Interviewer: A tyrosine on a strand of the Turbidovirus minor tail protein meets a helix, a loop and a strand of this 94-residue minibinder.

The target is: MLFETMIQVVTANAGTMEVYYLMASDYDLDTQAGRDAAVAAIESLADNPDVQVYSIALNVIDTPQRPNGEVVKRQRMAQATTPGDYTPFWDLLGPPVS

The starting binder is: SKKELKEIVLEKLKEAIIQAAMDYSLLEFYENGGSLNKNTFPASEDAKEPFGDDFIRSIAEYLLKIEKEVKDEDVKKDIKKVKELLDKLNKIDN

Co-folded model of the target and the binder:
């Protein structure tokens, strides 16, 4: 199965570590509006005083087929530097289409 | 110093548990048809400081427990790295 993009946010609070997902199905990262919405969702998690954010990573996942017909999983990752600098994500994705 | 070495290994262990958690979570998300919105990795009740020593060790131990049920070789490799670093940290404490 092919997943194109997702953002993982790793958080910790008292007694637990969590990995949240922001998915391309909910945030169209090919568009500026979708990127803005994803950033807003990440910042909302970061605004929670009971939660500490440790990692924000964009994953681009596909299953390219090699010339011999073999299907392989490929994952490309960029991490954002906090607070609020998501340039590595946009460098990986390229300019928005809209 | 021994203290500086422990801090380096602990930081590497922190990075390793984060990587393992992200890779395991991606696998679980994929296996659930993309319907999960988060995965939770519990620490022991006594691990009070987020990403403190006890917290990091507790998460590492949880990951080692689930390794037996993990079939994905990349996630197994991540968890083996966690085991190696936890073992190294324990040797420093002794």
């Amino acid at each position: 199965m092919l997943f194109e993009t997702m953002i993982q946010v790793v958080t910790a609070n008292a007694g637990t570590m969590e990995v949240y997902y922001l998915m391309a199905s909910d945030y169209d990262l090919d568009t500026q509006a979708g990127r803005d919405a994803a950033v807003a969702a990440i910042e909302s998690l970061a605004d929670n005083p009971d939660v500490q954010v440790y990692s924000i990573a964009l994953n681009v996942i596909d299953t390219p087929q090699r010339p011999n017909g073999e299907v392989v999983k490929r994952q490309r990752m960029a991490q954002a530097t906090t607070p609020g600098d998501y340039t590595p994500f946009w460098d990986l994705l390229g300019p928005p289409v809209s | 110093s021994k203290k500086e070495l422990k801090e380096i290994v602990l930081e590497k262990l922190k990075e390793a548990i984060i990587q393992a958690a992200m890779d395991y979570s991606l696998l679980e998300f994929y296996e659930n048809g993309g319907s999960l919105n988060k995965n939770t990795f519990p620490a022991s009740e006594d691990a009070k400081e987020p990403f403190g020593d006890d917290f990091i060790r507790s998460i590492a131990e949880y990951l080692l427990k689930i390794e037996k049920e993990v079939k994905d070789e990349d996630v197994k490799k991540d968890i083996k790295k966690v085991k190696e670093l936890l073992d190294k940290l324990n040797k420093i404490d002794n």

Designer: All structures and binding outcomes here are computed predictions, with no experiment behind them. That tyrosine is the target's Tyr21. The binder's short strand pairs with the target's Met17 to Tyr21 stretch, while its first helix lies across the sheet.

Interviewer: What about changing the binder's phenylalanine 29 to tyrosine and lysine 38 to methionine?

Designer: Phe29 touches target Met6, Tyr21 and Met23; Lys38 touches target Tyr20 and salt-bridges Glu18. The mutant outperforms in silico and becomes the parent. Both keep their neighbours and the bridge goes, so contacts don't explain the gain.

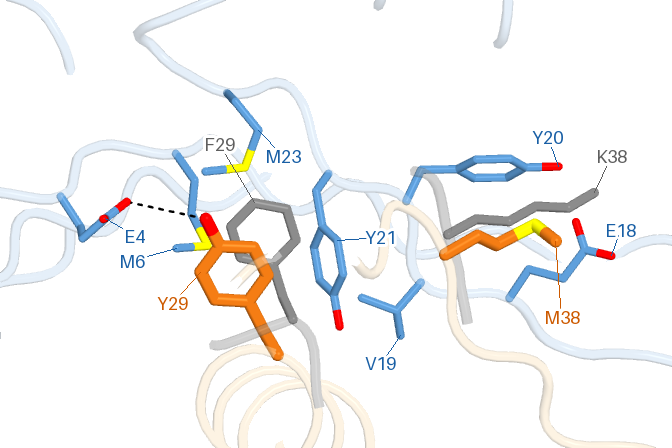
Phenylalanine 29 to tyrosine and lysine 38 to methionine near target Tyr21 and Glu18, with old side chains gray, new ones orange and target residues blue. Throughout, dashed lines are the polar contacts of just the one model drawn; the text counts only contacts that most of the models share.

Interviewer: Threonine 40 to tyrosine, with alanine 43 to glutamine?

Designer: Strand residue Thr40 grazes target Thr16 to Glu18; loop residue Ala43 pairs backbones with target Gly15. This ranks worse. Tyr40 gains packing, but Gln43 loses the backbone bond, which may matter more.

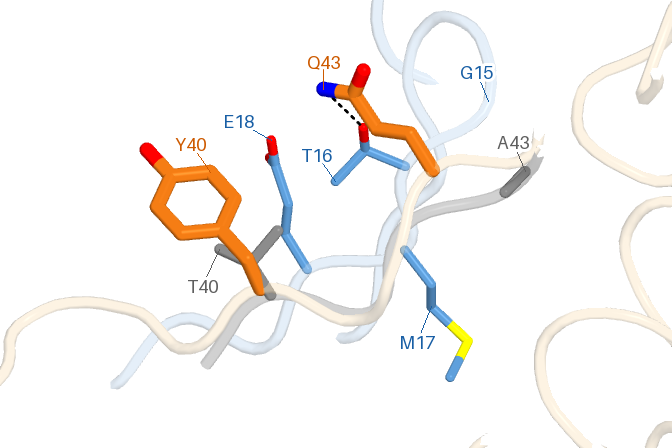
Threonine 40 to tyrosine and alanine 43 to glutamine beside target Gly15 to Glu18.

Interviewer: Leucine 26 to tyrosine and phenylalanine 41 to tyrosine?

Designer: Helical Leu26 touches target Met6 and Ile61. Phe41, on the strand, covers target Met17 and Val19 and hydrogen-bonds to Thr16 and Met17. It's a predicted loss. The Thr16 bond disappears, and hydroxyls may suit these greasy patches poorly.

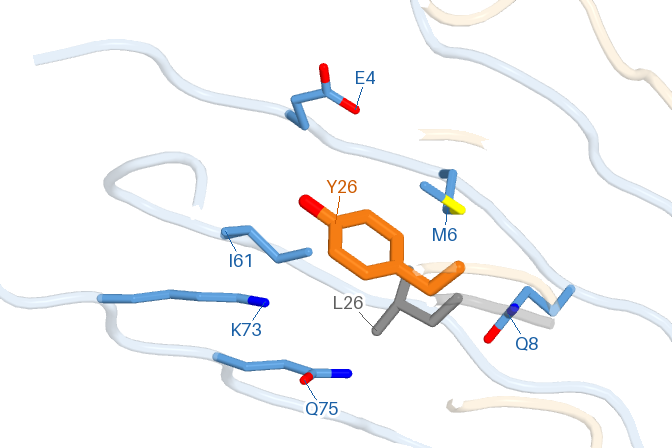
Leucine 26 to tyrosine near target Met6 and Ile61.

Interviewer: Asparagine 37 to arginine, plus phenylalanine 41 to histidine?

Designer: Besides Phe41's contacts, this involves loop residue Asn37's backbone bond with target Tyr21. The modelled interaction gets much weaker. Arg37 salt-bridges target Glu18, but both positions lose their backbone bonds, suggesting the strand pairing comes apart.

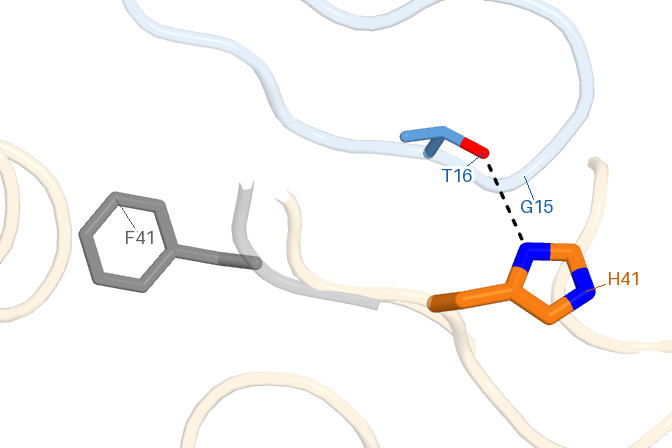
Phenylalanine 41 to histidine near target Gly15 and Thr16, with the old binder laid onto the new pose.

Interviewer: Asparagine 37 to glutamine and phenylalanine 51 to leucine?

Designer: Asn37 has that backbone bond, and loop residue Phe51 meets target Gln52 and Tyr54. The mutant ranks better and becomes the parent. Gln37 keeps the bond; Leu51 touches only Gln52. The benefit may lie elsewhere, as binder Asp23 now bridges to target Arg74 and binder Tyr30 hydrogen-bonds to target Glu4.

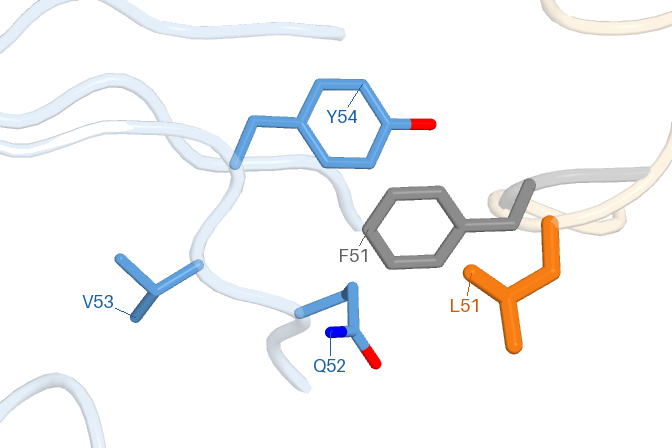
Phenylalanine 51 to leucine beside target Gln52 and Tyr54.

Interviewer: In the first helix, methionine 22 to leucine and tyrosine 30 to glutamate?

Designer: Met22 touches target Gln8 and Val10. Tyr30 bonds to target Glu4 and covers Met6, Ile61, Pro64 and Val72. The pair underperforms in silico. Leu22 keeps its contacts, but Glu30 trades that broad packing for a salt bridge to target Lys73, probably a poor exchange.

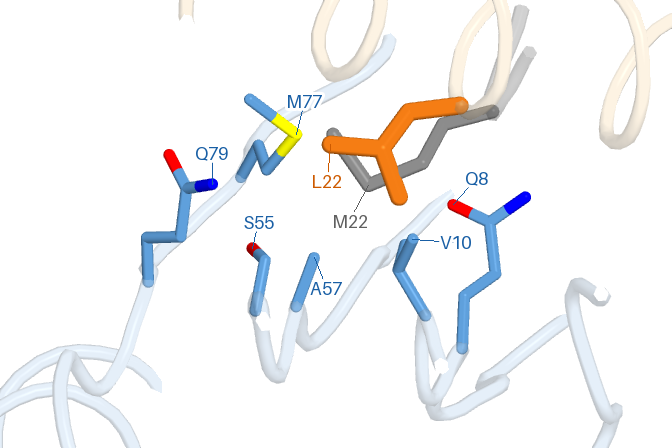
Methionine 22 to leucine near target Gln8, Val10 and Ala57.

Interviewer: Serine 25 to aspartate, again with tyrosine 30 to glutamate?

Designer: Helical Ser25 sits against target Val19 and Tyr21, and Tyr30 covers its patch. The predicted loss is large. No reliable binding arrangement emerges, so neither acid can be singled out.

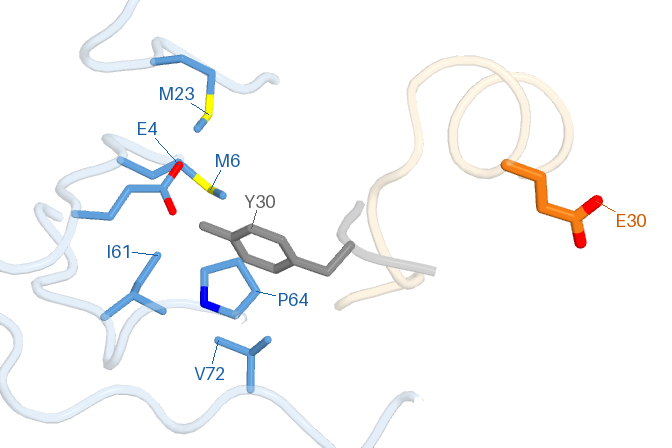
Tyrosine 30 to glutamate near target Glu4 and Ile61, with the mutant laid onto the parent's pose.

Interviewer: Aspartate 23 to glutamate, tyrosine 30 to phenylalanine and aspartate 72 to glutamate?

Designer: Asp23 bridges to target Arg74, Tyr30 bonds to target Glu4, and loop residue Asp72 brushes target Val71. Together they're predicted to be harmful. The bridge goes and Phe30, lacking a hydroxyl, retains only target Ile61; either loss could account for it.

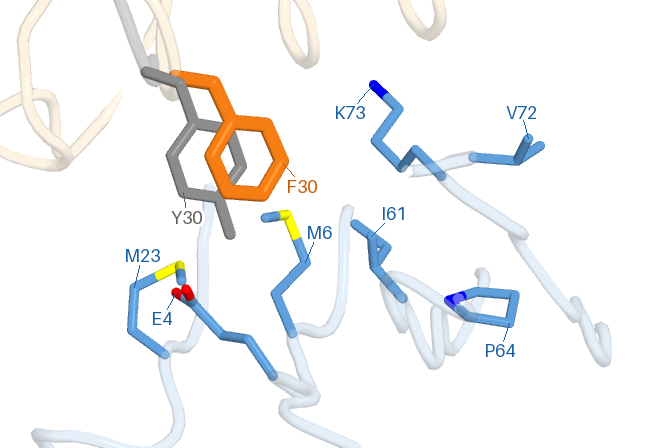
Tyrosine 30 to phenylalanine near target Glu4 and Ile61.

Interviewer: Asparagine 39 to tyrosine and leucine 51 to phenylalanine?

Designer: Strand residue Asn39 pairs backbones with target Val19; Leu51 touches target Gln52. This mutant ranks worse. The pairing survives and Phe51 reaches target Ala12, Met17 and Tyr54, though binder Ile18 leaves Tyr54. The cause is unclear.

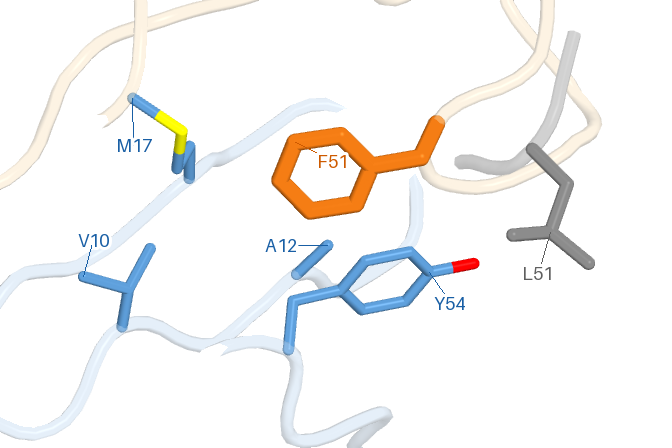
Leucine 51 to phenylalanine near target Ala12, Met17 and Tyr54, with the old binder laid onto the new pose.

Interviewer: Phenylalanine 41 to tyrosine, with alanine 43 to asparagine?

Designer: Phe41 covers target Met17 and Val19, and Ala43 pairs with target Gly15. The mutant underperforms badly in silico. Asn43 adds a bond to target Ala14, but Tyr41 loses Val19 and the Thr16 bond, again suggesting an unwelcome hydroxyl.

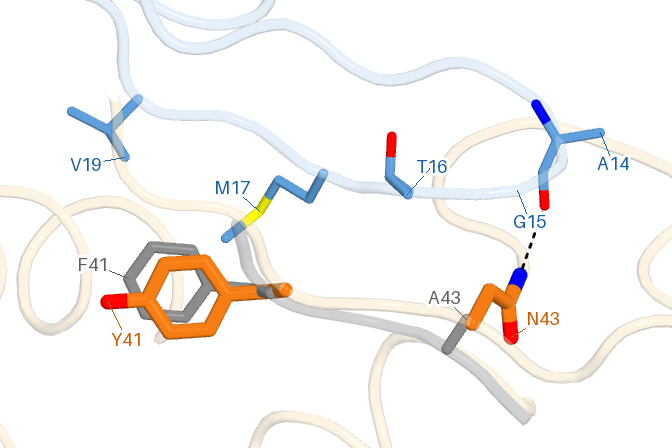
Phenylalanine 41 to tyrosine and alanine 43 to asparagine along target Ala14 to Val19.

Interviewer: Leucine 26 to phenylalanine and tyrosine 30 to isoleucine?

Designer: Leu26 touches target Met6, Ile61 and Arg74, beside Tyr30's patch. The modelled interaction weakens sharply. Phe26 keeps the first two, while Ile30 makes no lasting contact, perhaps being too short.

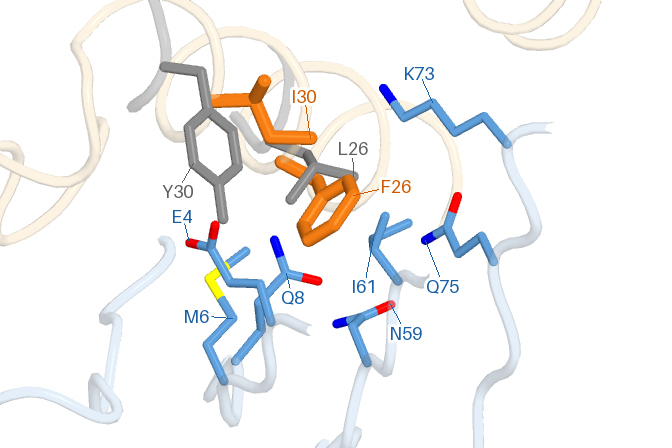
Leucine 26 to phenylalanine and tyrosine 30 to isoleucine near target Glu4, Met6 and Ile61.

Interviewer: Tyrosine 30 to lysine and phenylalanine 41 to glutamate?

Designer: These rings cover the target's Ile61 and Met17 patches, respectively. The mutant ranks far worse. The prediction finds no dependable placement, plausibly because charges replace two hydrophobic anchors.

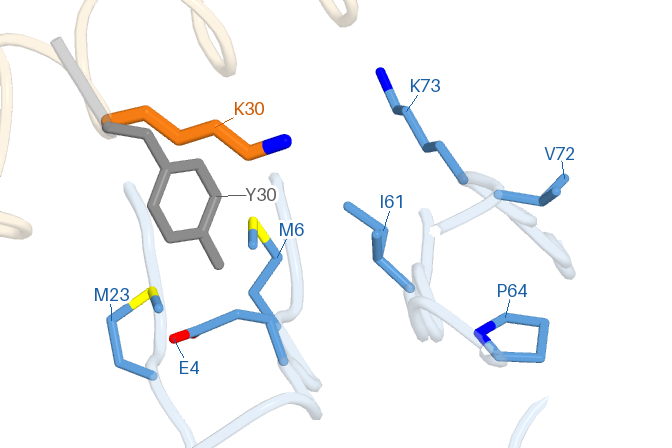
Tyrosine 30 to lysine near target Glu4, Met6 and Ile61.

Interviewer: Tyrosine 29 to methionine, plus asparagine 39 to glutamine?

Designer: Tyr29 touches target Met6, Tyr21 and Met23; Asn39 pairs with target Val19. A predicted loss follows. Those contacts persist, but the binder's links to target Arg74 and Glu4 break, so the harm may be indirect.

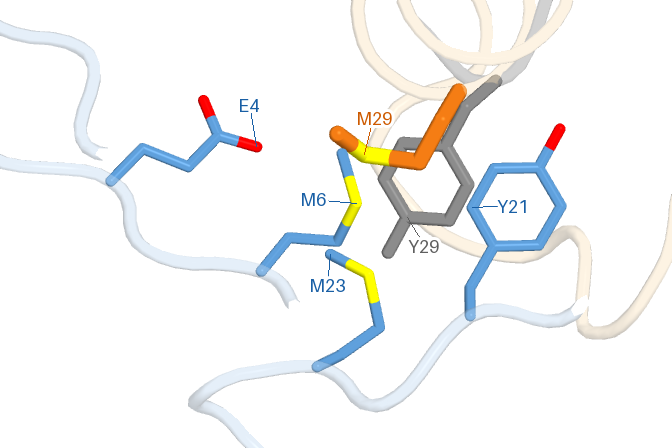
Tyrosine 29 to methionine near target Met6, Tyr21 and Met23.

Interviewer: Methionine 22 to leucine, serine 25 to aspartate and aspartate 74 to glutamate?

Designer: Met22 touches target Gln8 and Val10, Ser25 touches target Val19 and Tyr21, and Asp74, in the third helix, has no stable partner. The modelled interaction gets stronger, making this the parent. The binder shifts: Leu22 meets target Met6, Asp25 hydrogen-bonds to target Tyr21, and binder Glu74 and Asp23 both bridge to target Lys73. The new seating probably helps.

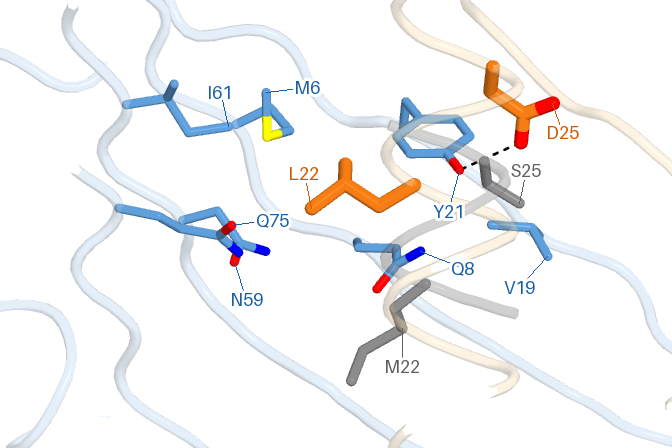
Methionine 22 to leucine and serine 25 to aspartate near target Met6, Gln8 and Tyr21.

Interviewer: Glutamate 28 to lysine and leucine 51 to phenylalanine?

Designer: Helical Glu28 makes no sustained contact; Leu51 now touches target Ala12, Gln52 and Tyr54. It's a predicted gain, and both carry forward. Lys28 stays unengaged, while Phe51 spans target Val10, Thr11, Ala12, Met17 and Tyr54. The ring likely fills this hollow better, though its mixed history suggests context matters.

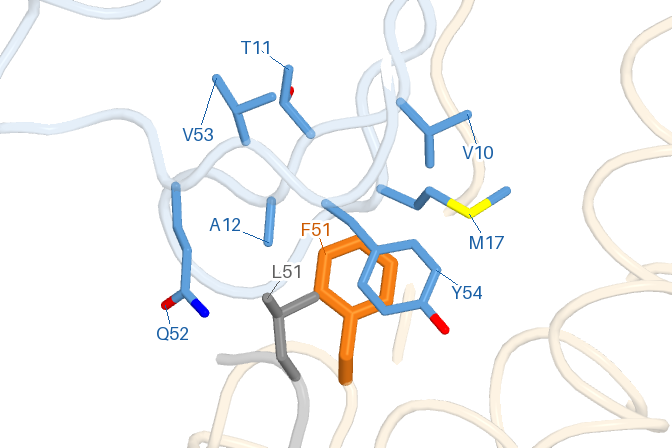
Leucine 51 to phenylalanine among target Val10, Ala12, Met17 and Tyr54.

Interviewer: Leucine 36 to methionine and asparagine 39 to valine?

Designer: Loop residue Leu36 touches target Tyr21 and Met23; Asn39 pairs with target Val19. The pair is predicted to be very harmful. Met36 loses Met23 and the binder moves, breaking helix bonds to target Gln8, Tyr21 and Gln75, which may explain it.

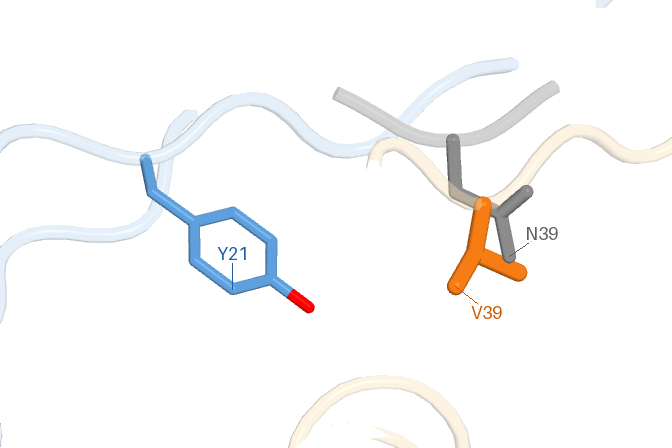
Asparagine 39 to valine near target Tyr21, with the old binder laid onto the new pose.

Interviewer: Tyrosine 29 to phenylalanine, with phenylalanine 51 to methionine?

Designer: Tyr29 now touches only target Met23, and Phe51 fills its hollow. This ranks much worse. Phe29 gains neighbours, but Met51 reaches just target Gln52 and Tyr54, and the binder shifts, perhaps for want of the ring at 51.

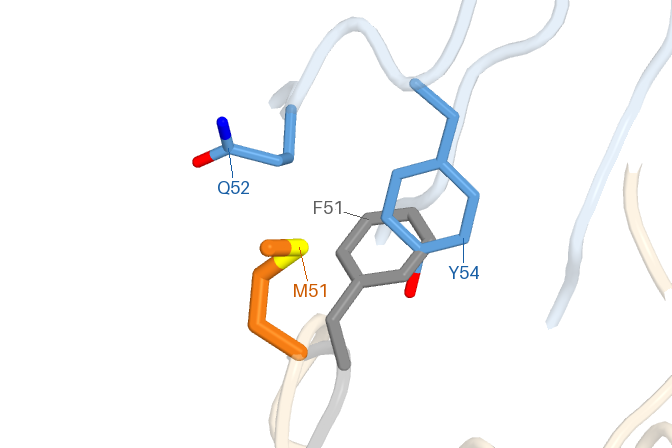
Phenylalanine 51 to methionine near target Gln52 and Tyr54, with the old binder laid onto the new pose.

Interviewer: Leucine 22 to methionine and aspartate 25 to serine?

Designer: Leu22 touches target Met6, Gln8 and Tyr21; Asp25 bonds to that tyrosine. Reverting them brings a large predicted loss. Their earlier contacts return, while binder Ile18 and Gln19 lose bonds to target Gln8 and Gln75. Glu74 remains, so the pair itself appears to support the newer seating.

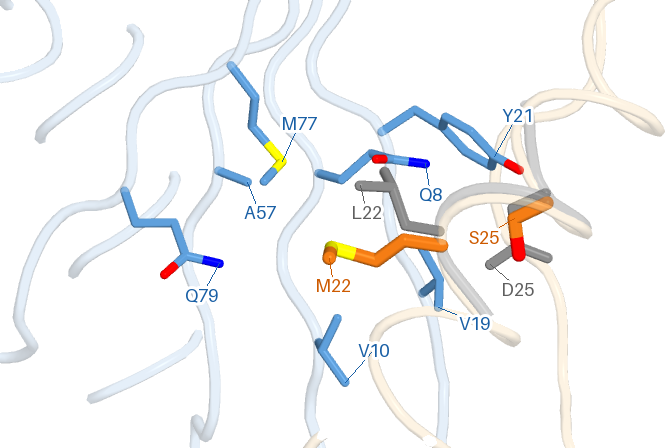
Leucine 22 to methionine and aspartate 25 to serine near target Gln8, Val10 and Tyr21, with the old binder laid onto the new pose.

Interviewer: Which design comes out best?

Designer: The parent carrying Lys28 and Phe51. It ranks far better than the start, with a confidently predicted interface.

Its sequence is: SKKELKEIVLEKLKEAIIQAALDYDLLKYYENGGSLQMNTFPASEDAKEPFGDDFIRSIAEYLLKIEKEVKDEEVKKDIKKVKELLDKLNKIDN

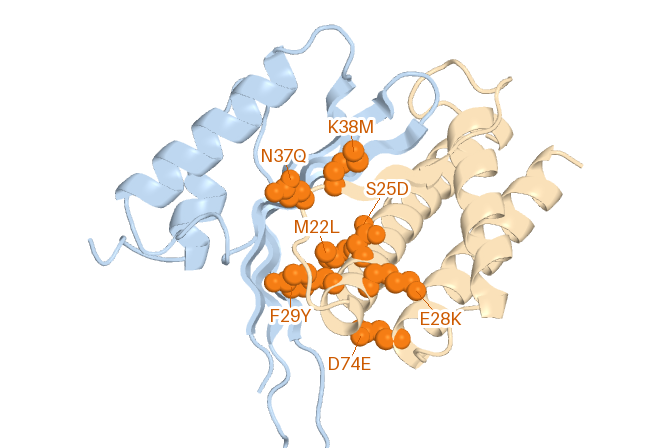
The final complex, with the target pale blue, the binder pale orange and side chains differing from the start as orange spheres.

Interviewer: What does this target want?

Designer: The predictions favor backbone pairing from binder positions 37, 39, 41 and 43 to target Tyr21, Val19, Met17 and Gly15. They favor phenylalanines at binder 41 and 51 around target Met17, tyrosine at binder 30 reaching target Glu4, and Leu22 with Asp25 on the binder against target Tyr21. Binder acids at 23 and 74 complement target Lys73.

They disfavor polar groups at binder 41, replacing Tyr30 or Asn39, enlarging Leu26 or Ala43, and trading packing or backbone bonds for a salt bridge. Since mutations always come in groups, each single-position preference remains an inference.